Target (flavodoxin-like domain-containing protein): MADITLISGSTLGSAEYVAEHLAEKLEEQGYSTETLHGPELDEVPLQGIWLVVTSTHGAGELPDNLQPLFEQIETQQPDLTRVRFGAVGIGSSEYDTFCGGIKIVDRVLIASGAQRIGEVLEIDVTKHEIPEDPAEIWLTNWVKVIN

Starting nanobody (VHH): QVQLVESGGGLVQPGGSLRLSCVASGFSLTDSSIRAVGWFRQAPGKEREGLSRIFRRSSGSTSYSDSVKGRFTISRDNAKNTVYLQMNSLKPEDTAVYYCARAGRYYSSGEDWDYWGQGTQVTVSS

A model of the two together, with the target as the first chain:
């Protein structure tokens, strides 16, 4: 079992790139990782540490490749009390629904018993040319909290 | 200067296999300035379709479109600075010009493929 499972979703690929970068940085620090792009519920572990990275689609919704997982969590109501998670959102402040996707993730996981570790990161692509950079800075503090 | 050069296209019968190569020059496949290398195709009268990509990270994460999952395999050889697309169980619908492209690390509005190869023709015909 990996120390950290990264779960990503985006319409245009940005969350996948951020998740891949964070996995690399975690592995450099000695953590084992598994990265799942757009998984379904039967593909994710129901315990351990998750790091969820998602963009926002449409009117503040999850991307199409991540929406099925969270719908399954809401309908099947798995016991996630053994899950701890980090949350990274990617969005544009040009929209009223800035980072609505990661807010859905946070709400749904907490409602299912998961514990959020650290602060939610919201990356504004209008302010960050390379979204991997603010994510890496955030990760530096986040790894201190997961010990 | 950054270049991507595809090769390995040609005429093949349905059910056959081809292996495409994409040789990169002017950058390393593992350079921190890139995010991924991917394969695309464009059939006459159709929009360009993304097929597969391989992420820069050396542990080899890959993704595939539904249309090719299970039949096509992306891989790379870092020593030769080359990305491959192994195409098996080819169908007439796979007939297209195939392109490799690079996703740079610089954001411009989401996924941004900043360098493209010239393309190589694949024709699947009985």
């Amino acid at each position: 079992m990996a120390d950290i499972t990264l779960i990503s979703g985006s319409t245009l690929g940005s969350a996948e790139y951020v998740a891949e970068h964070l996995a690399e940085k975690l592995e450099e620090q000695g953590y084992s990782t598994e990265t799942l792009h757009g998984p379904e519920l039967d593909e994710v572990p129901l315990q351990g540490i998750w790091l969820v990275v998602t963009s926002t689609h449409g009117a503040g919704e999850l991307p199409d490749n991540l929406q099925p997982l969270f719908e399954q969590i809401e309908t099947q109501q798995p016991d996630l009390t053994r899950v701890r998670f980090g949350a990274v959102g990617i969005g544009s402040s040009e929209y009223d629904t800035f980072c609505g996707g990661i807010k859905i993730v946070d709400r749904v996981l907490i409602a299912s018993g998961a514990q959020r570790i650290g602060e939610v990161l919201e990356i504004d692509v209008t302010k960050h040319e390379i979204p991997e950079d603010p994510a890496e800075i955030w990760l530096t503090n986040w790894v201190k909290v997961i010990n | 200067q950054v270049q991507l050069v595809e090769s390995g296209g040609g005429l093949v019968q349905p059910g056959g296999s081809l292996r495409l190569s994409c040789v990169a020059s002017g950058f390393s496949l593992t350079d921190s300035s890139i995010r991924a290398v991917g394969w695309f195709r464009q059939a006459p009268g159709k929009e360009r379709e993304g097929l597969s990509r391989i992420f820069r990270r050396s542990s080899g994460s890959t993704s595939y479109s539904d249309s090719v999952k299970g039949r096509f395999t992306i891989s790379r050889d870092n020593a030769k600075n080359t990305v491959y697309l192994q195409m098996n169980s080819l169908k007439p619908e796979d007939t297209a010009v195939y392109y490799c492209a690079r996703a740079g690390r610089y954001y411009s509005s989401g996924e941004d493929w900043d360098y493209w190869g010239q393309g190589t023709q694949v024709t699947v015909s009985s």

The site centred on an acidic target helix bearing E16, Y17, E20, H21, E24 and E27, flanked by a strand carrying T35 and H37 and by the stretch from V125 to D133. Numbering is sequential along each chain and follows no antibody scheme. All structures and binding outcomes here were computed, not measured.

In the starting binder, CDR2 covered the helix: F55 lay against it, R56 and R57 paired with its glutamates, and R53 and S61 added hydrogen bonds. R35 of CDR1 met target Y17 and E132, while R105, Y106 and Y107 of CDR3 engaged the V125 to D133 stretch.

## Variant 1

R53->G/R57->L/Y106->R was predicted to weaken binding greatly relative to the start. Binder R53 had hydrogen-bonded to target Y17, R57 had formed salt bridges with E20 and E27, and Y106 had rested on I130. The variant could not be placed reliably. Leucine cannot pair with glutamates, which may explain part of the loss.

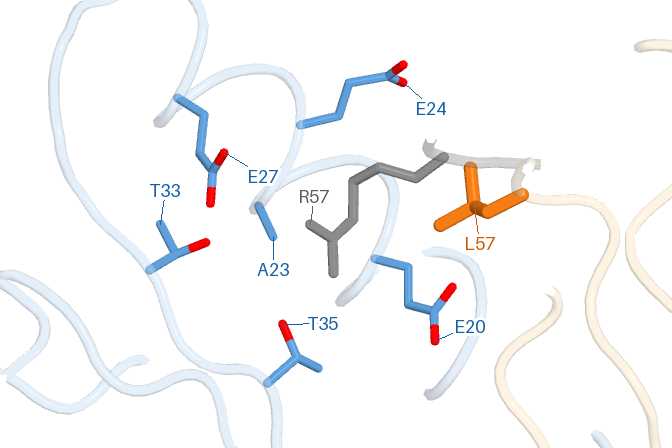
R57->L beside target E20, E24 and E27, with the old side chain gray, the new one orange and target residues blue. In every panel, a dashed line is a polar contact in that particular model; only those that persist from model to model count as bonds in the text.

## Variant 2

With A36->L/Y106->K, predicted affinity fell far below that of the start. Binder A36 had only grazed target Y17, and Y106 had covered I130. No dependable pose emerged, so crowding by leucine and poorer nonpolar contact from lysine both remained conjectures.

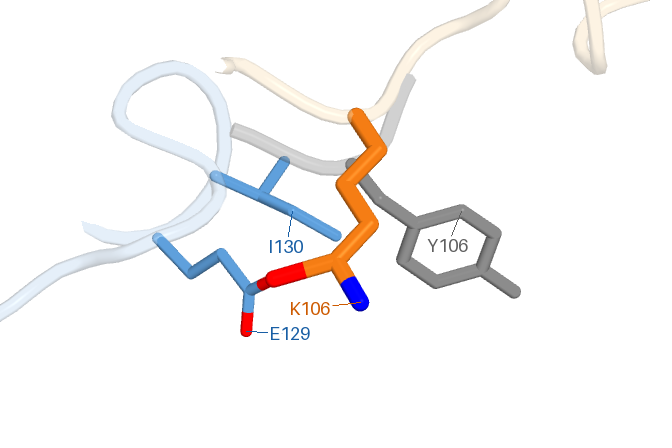
Y106->K with target E129 and I130.

## Variant 3

R53->I/R57->W was far inferior to the start by the score, and its binding mode was uncertain. Isoleucine cannot make binder R53's hydrogen bond to target Y17, nor tryptophan R57's salt bridges. Removing two positive charges probably suited this acidic helix poorly.

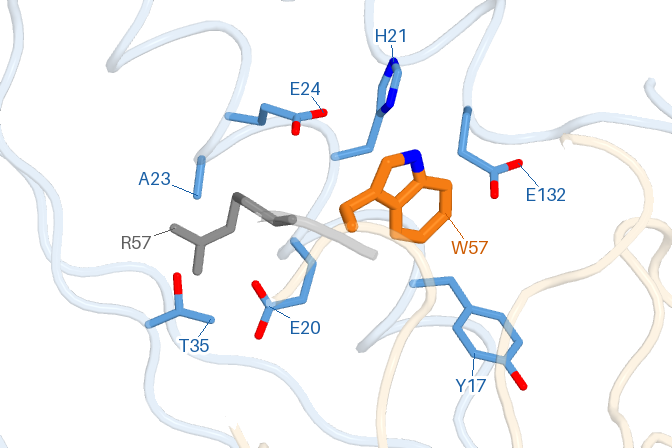
R57->W among target Y17, E20, H21 and E24.

## Variant 4

R35->Y/Y106->R/Y107->R left predicted affinity about level with the start, which was retained. In a shifted pose, binder Y35 stayed against target Y17 and hydrogen-bonded to H21, while R106 took over the salt bridge to E132. R107 only brushed target I130, losing the tyrosine's packing and backbone hydrogen bond with E129. Binder R105 let go of target D133, but R53 gained L12 contacts and an E16 salt bridge, so the changes may have cancelled.

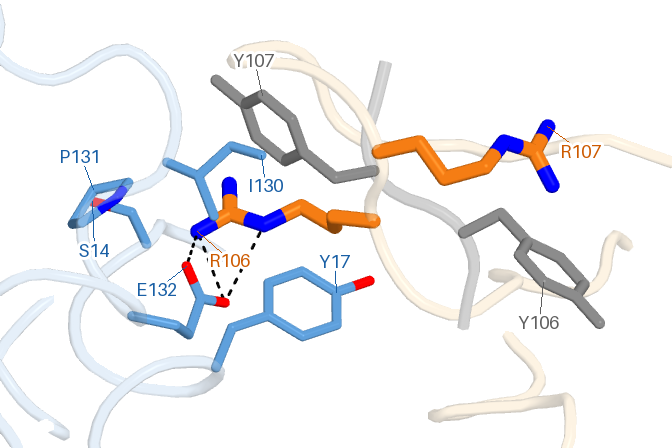
Y107->R and Y106->R near target I130, P131 and E132, with the old binder laid onto the new pose.

## Variant 5

A103->Q/Y106->R was predicted to be harmless but no real improvement, and was not kept. Binder Q103 lay against target Y17, which alanine had scarcely reached, whereas R106 gave up most of the I130 contact. Binder R53 traded its bond to target Y17 for contacts with L12, G13 and E16, and R57 lost A23 and T35. A ring at position 106 thus seemed dispensable.

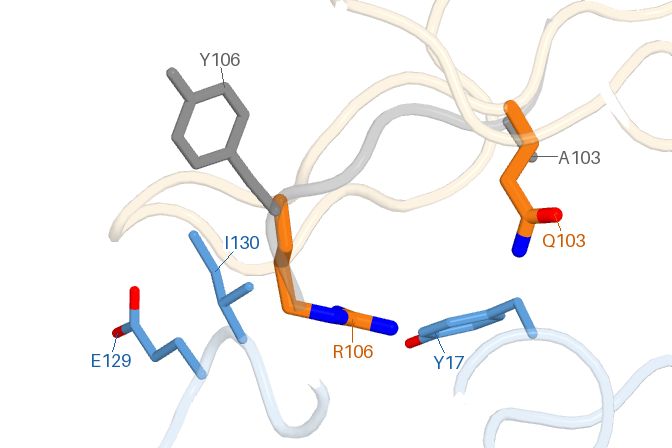
Y106->R and A103->Q with target Y17, E129 and I130.

## Variant 6

R57->N/S61->N/G110->W brought a large predicted loss against the start. Binder R57 and S61 had both engaged target E20, and G110 had sat at the edge of L12. Asparagine lacks arginine's reach and charge, and tryptophan needs far more room than glycine, but without a trustworthy pose neither explanation could be checked.

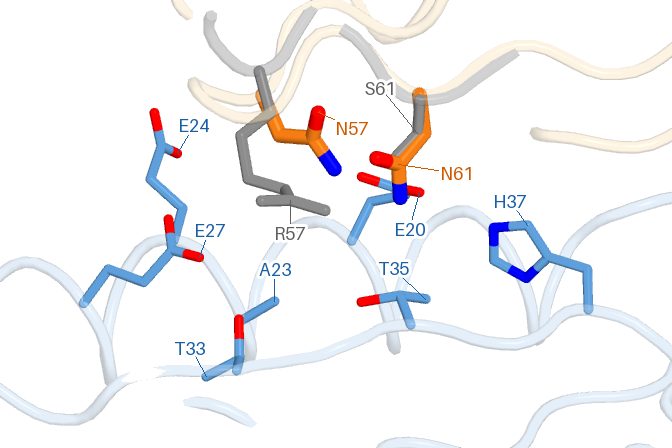
R57->N and S61->N near target E20, E27 and H37, with the variant laid onto the earlier pose.

## Variant 7

For R105->N/E111->Y, predicted affinity fell steeply from the starting level, and no credible complex was obtained. Binder R105 had paired with target D133, while E111 had hardly met L12. Losing that salt bridge may have mattered, although variant 4 had absorbed its loss, so the contacts gave no full explanation.

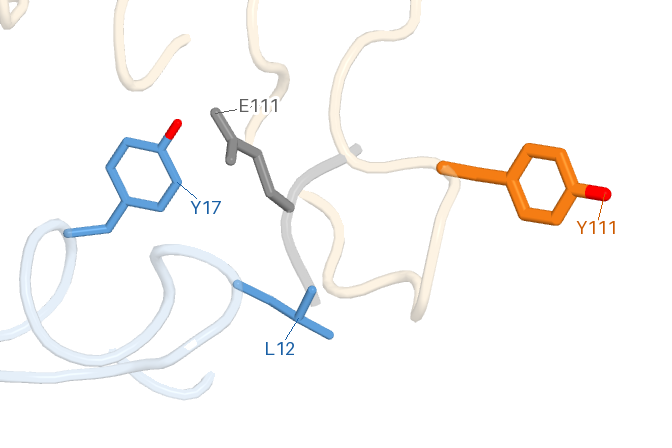
E111->Y near target L12 and Y17, with the variant laid onto the earlier pose.

## Variant 8

F55->W/R57->Y was predicted to be very harmful to the starting design. Binder F55 had fitted among target E16, Y17, E20 and H37, where a larger ring might not sit well, and tyrosine could not supply R57's charge. The new contacts could not be assigned with confidence.

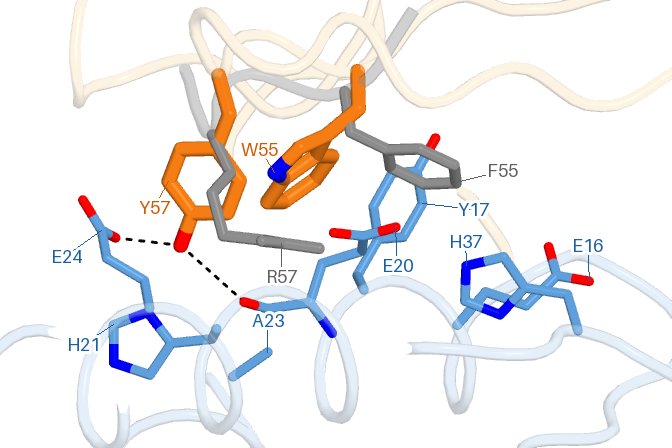
R57->Y and F55->W among target E16, Y17, E20, E24 and H37.

## Variant 9

By the score, R35->L/F55->N/R56->Y was far inferior to the start. It removed the charges that linked binder R35 to target E132 and R56 to E24, along with the F55 ring on the helix. The pose was unresolved, and any of the three could have been responsible.

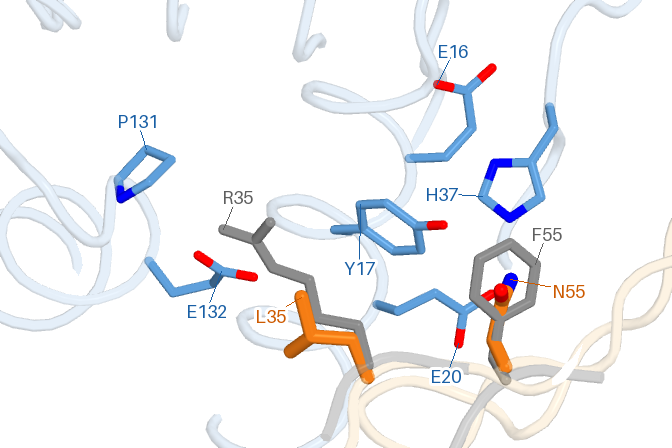
F55->N and R35->L near target Y17, E20 and E132, with the variant laid onto the earlier pose.

## Variant 10

F55->N/R56->K was predicted to bind much more weakly than the start, with no reliable placement. Lysine could in principle preserve binder R56's salt bridge to target E24. Suspicion therefore fell more on the small, polar asparagine replacing F55's broad nonpolar face, though that change was not isolated.

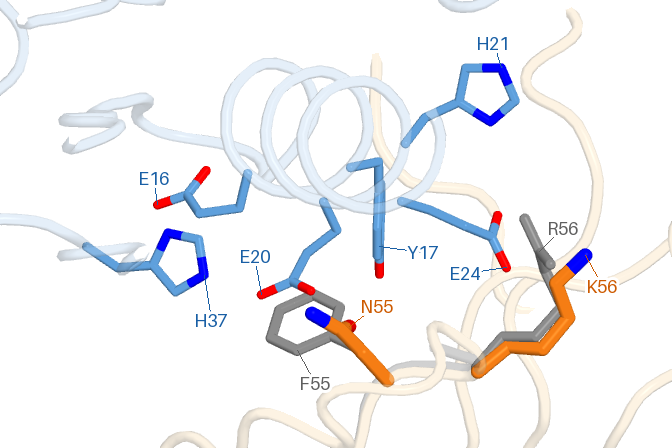
F55->N and R56->K near target Y17, E20 and E24, with the variant laid onto the earlier pose.

## Variant 11

S61->R/R105->T gave a large predicted loss from the start and an uncertain pose. Arginine may have been too bulky where binder S61 had hydrogen-bonded to target E20, and threonine could not form R105's salt bridge to D133.

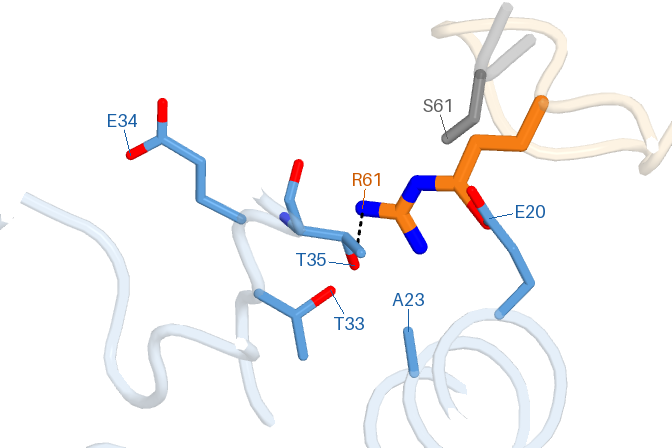
S61->R with target E20, A23, T33 and T35.

## Variant 12

With R105->K/D112->N, predicted affinity rose, and this became the best design so far, carrying both substitutions forward. The pose shifted: binder K105 paired with target E24, where arginine had paired with D133, and binder R35 moved from E132 to H21 and E24. N112 lightly touched target Y17, whereas aspartate had made no steady contact. Removing a negative charge plausibly helped against an acidic surface, but the two effects could not be separated.

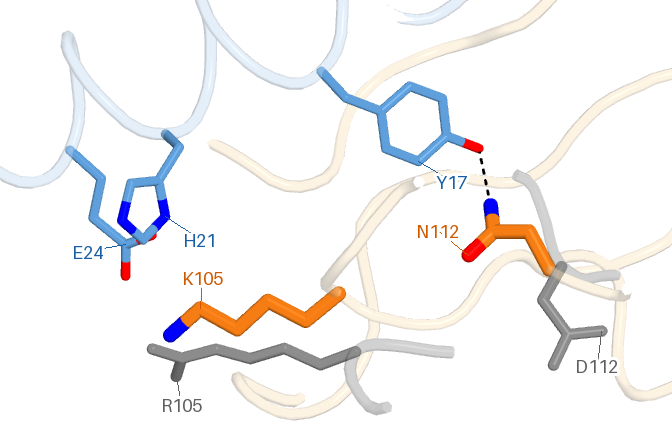
R105->K and D112->N near target Y17, H21 and E24, with the old binder laid onto the new pose.

## Variant 13

R57->H/Y106->E was predicted to weaken binding sharply compared with variant 12. Binder H57 touched target E24 and hydrogen-bonded to E27, but the salt bridges were gone. Y106 had lain against target H21, I130 and E132; E106 merely skimmed E129, whose like charge may have repelled it. The pose shifted, returning binder R35 to target E132.

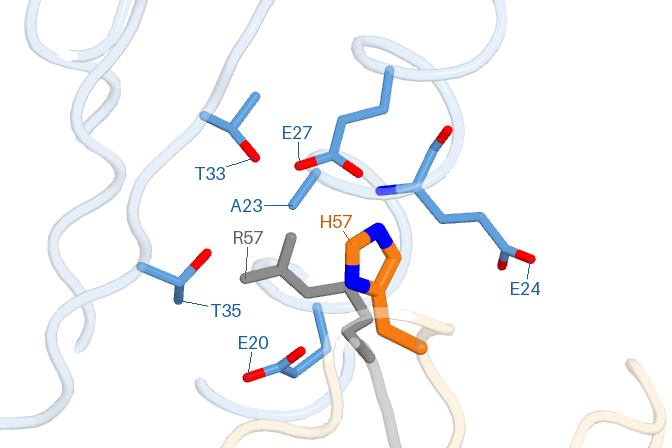
R57->H with target E20, E24 and E27.

## Variant 14

F55->S/S108->R was inferior to variant 12 by the score. Binder F55's packing with target E16, E20 and H37 dwindled to a faint E20 contact, and R108 found no steady partner where serine had grazed E129. In the altered pose, binder A36 met target Y17 and R53 met E16, apparently too little to compensate.

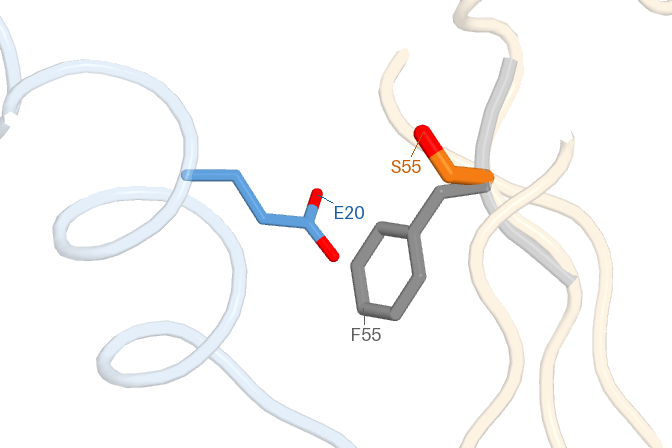
F55->S beside target E20, with the old binder laid onto the new pose.

## Variant 15

R57->T/Y106->G produced a predicted loss against variant 12. Binder T57 still reached target E20 and E24, hydrogen-bonding to the former, but made no salt bridges, and G106 had no side chain to cover I130. The pose moved, bringing binder S108 onto target V125 and E111 onto Y17, which may have softened the loss.

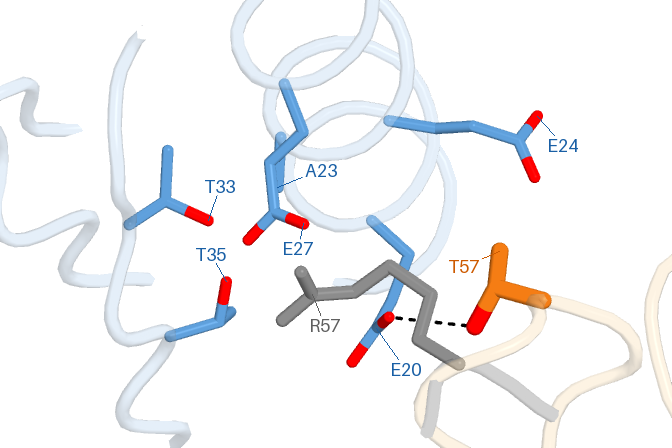
R57->T with target E20, E24 and E27.

## Variant 16

K105->H/N112->W was predicted to be harmful relative to variant 12. Binder W112 lay more fully against target Y17 than asparagine had, but H105 lost lysine's E24 salt bridge and scarcely reached I130. Binder R35 also left target H21 and E24 for E132. The added aromatic contact seemingly did not repay these changes.

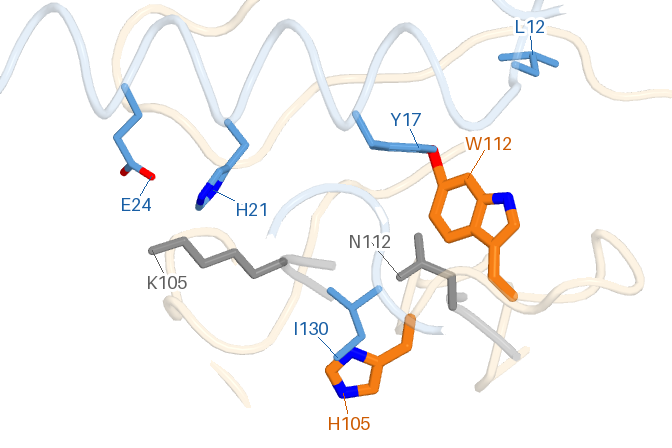
N112->W and K105->H with target Y17, E24 and I130.

## Variant 17

S28->P/V37->Y/Y106->L was predicted to strengthen binding greatly over variant 12 and became the best design so far. In a shifted pose, binder L106 nestled against target S14 and Y17, away from the tyrosine's partners H21, I130 and E132. Binder A36 also settled on target Y17, the S61 backbone bonded to E20, and R35 returned to E132.

Compact, nonpolar leucine may have allowed closer packing around target Y17. Binder positions 28 and 37 had no steady target contact before or after, but could have influenced loop shape, so the credit belonged to the set.

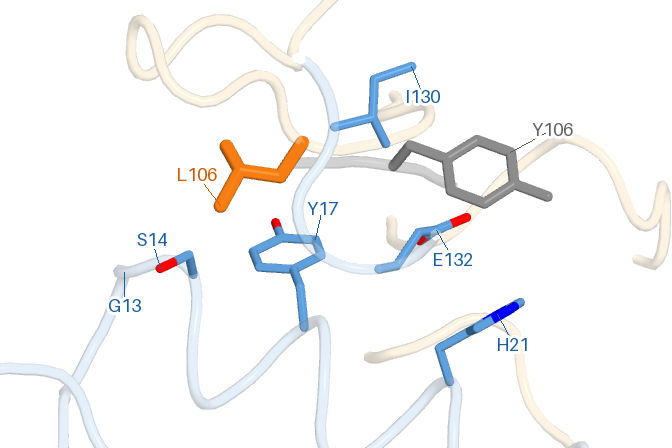
Y106->L among target S14, Y17, H21, I130 and E132.

## Variant 18

With R57->M/A103->Y, predicted affinity fell far below that of variant 17, and no convincing pose remained. Methionine is long but uncharged, so it could not replace binder R57's salt bridges to target E20 and E27. Tyrosine may also have crowded target Y17, which A103 had only just touched.

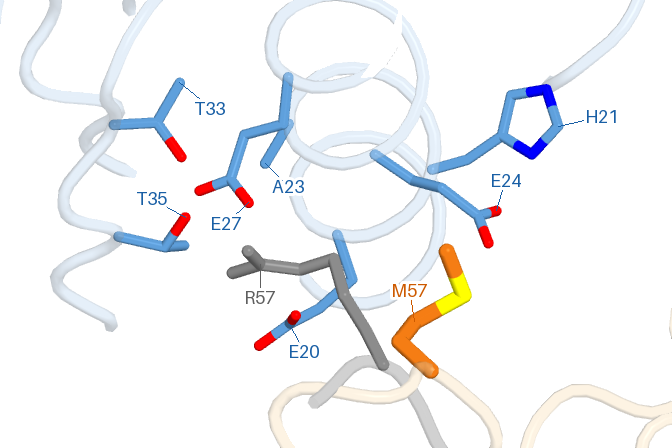
R57->M with target E20, E24, E27 and T35.

## Final design and target preferences

The best design overall was variant 17, carrying S28->P/V37->Y/R105->K/Y106->L/D112->N. It was far superior to the start by the score, with a confidently modelled interface.

Final sequence: QVQLVESGGGLVQPGGSLRLSCVASGFPLTDSSIRAYGWFRQAPGKEREGLSRIFRRSSGSTSYSDSVKGRFTISRDNAKNTVYLQMNSLKPEDTAVYYCARAGKLYSSGENWDYWGQGTQVTVSS

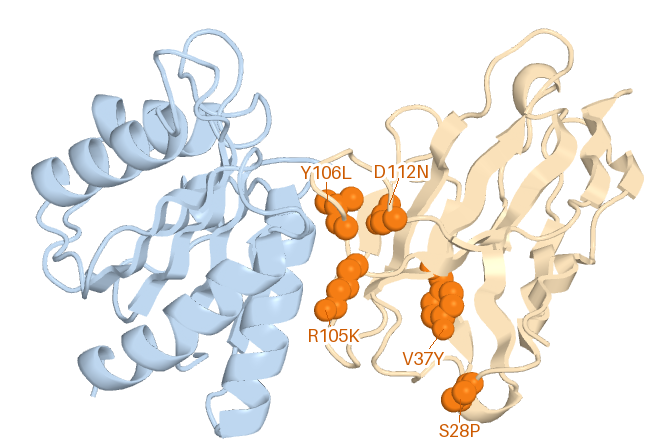
The whole final complex, with the target pale blue, the binder pale orange and side chains that differ from the start as orange spheres.

The predictions favored positive side chains facing the target's acids. In the final model, binder R53 paired with target E16, R56 with E24, R57 with E20 and E27, R35 with E132, and K105 with D133.

They also favored close packing around target Y17, supplied by binder F55, L106, A36, R35 and R53, with a hydrogen bond from neutral N112. Small polar residues served at the flanks: binder S61 bonded to target E20 and H37, and S108 to the backbone of H128 and E129, beside the Y107 ring on E129 and I130. Binder P28 and Y37 were favored only as a set with L106.

The predictions argued most consistently against replacing binder R57 or F55. Every variant that did so was a predicted loss, although each carried other substitutions too. Glutamate or glycine at 106 and larger residues at 61 likewise appeared only in predicted losses. The favored core was a long cation at 57, a phenyl ring at 55 and a compact nonpolar side chain at 106.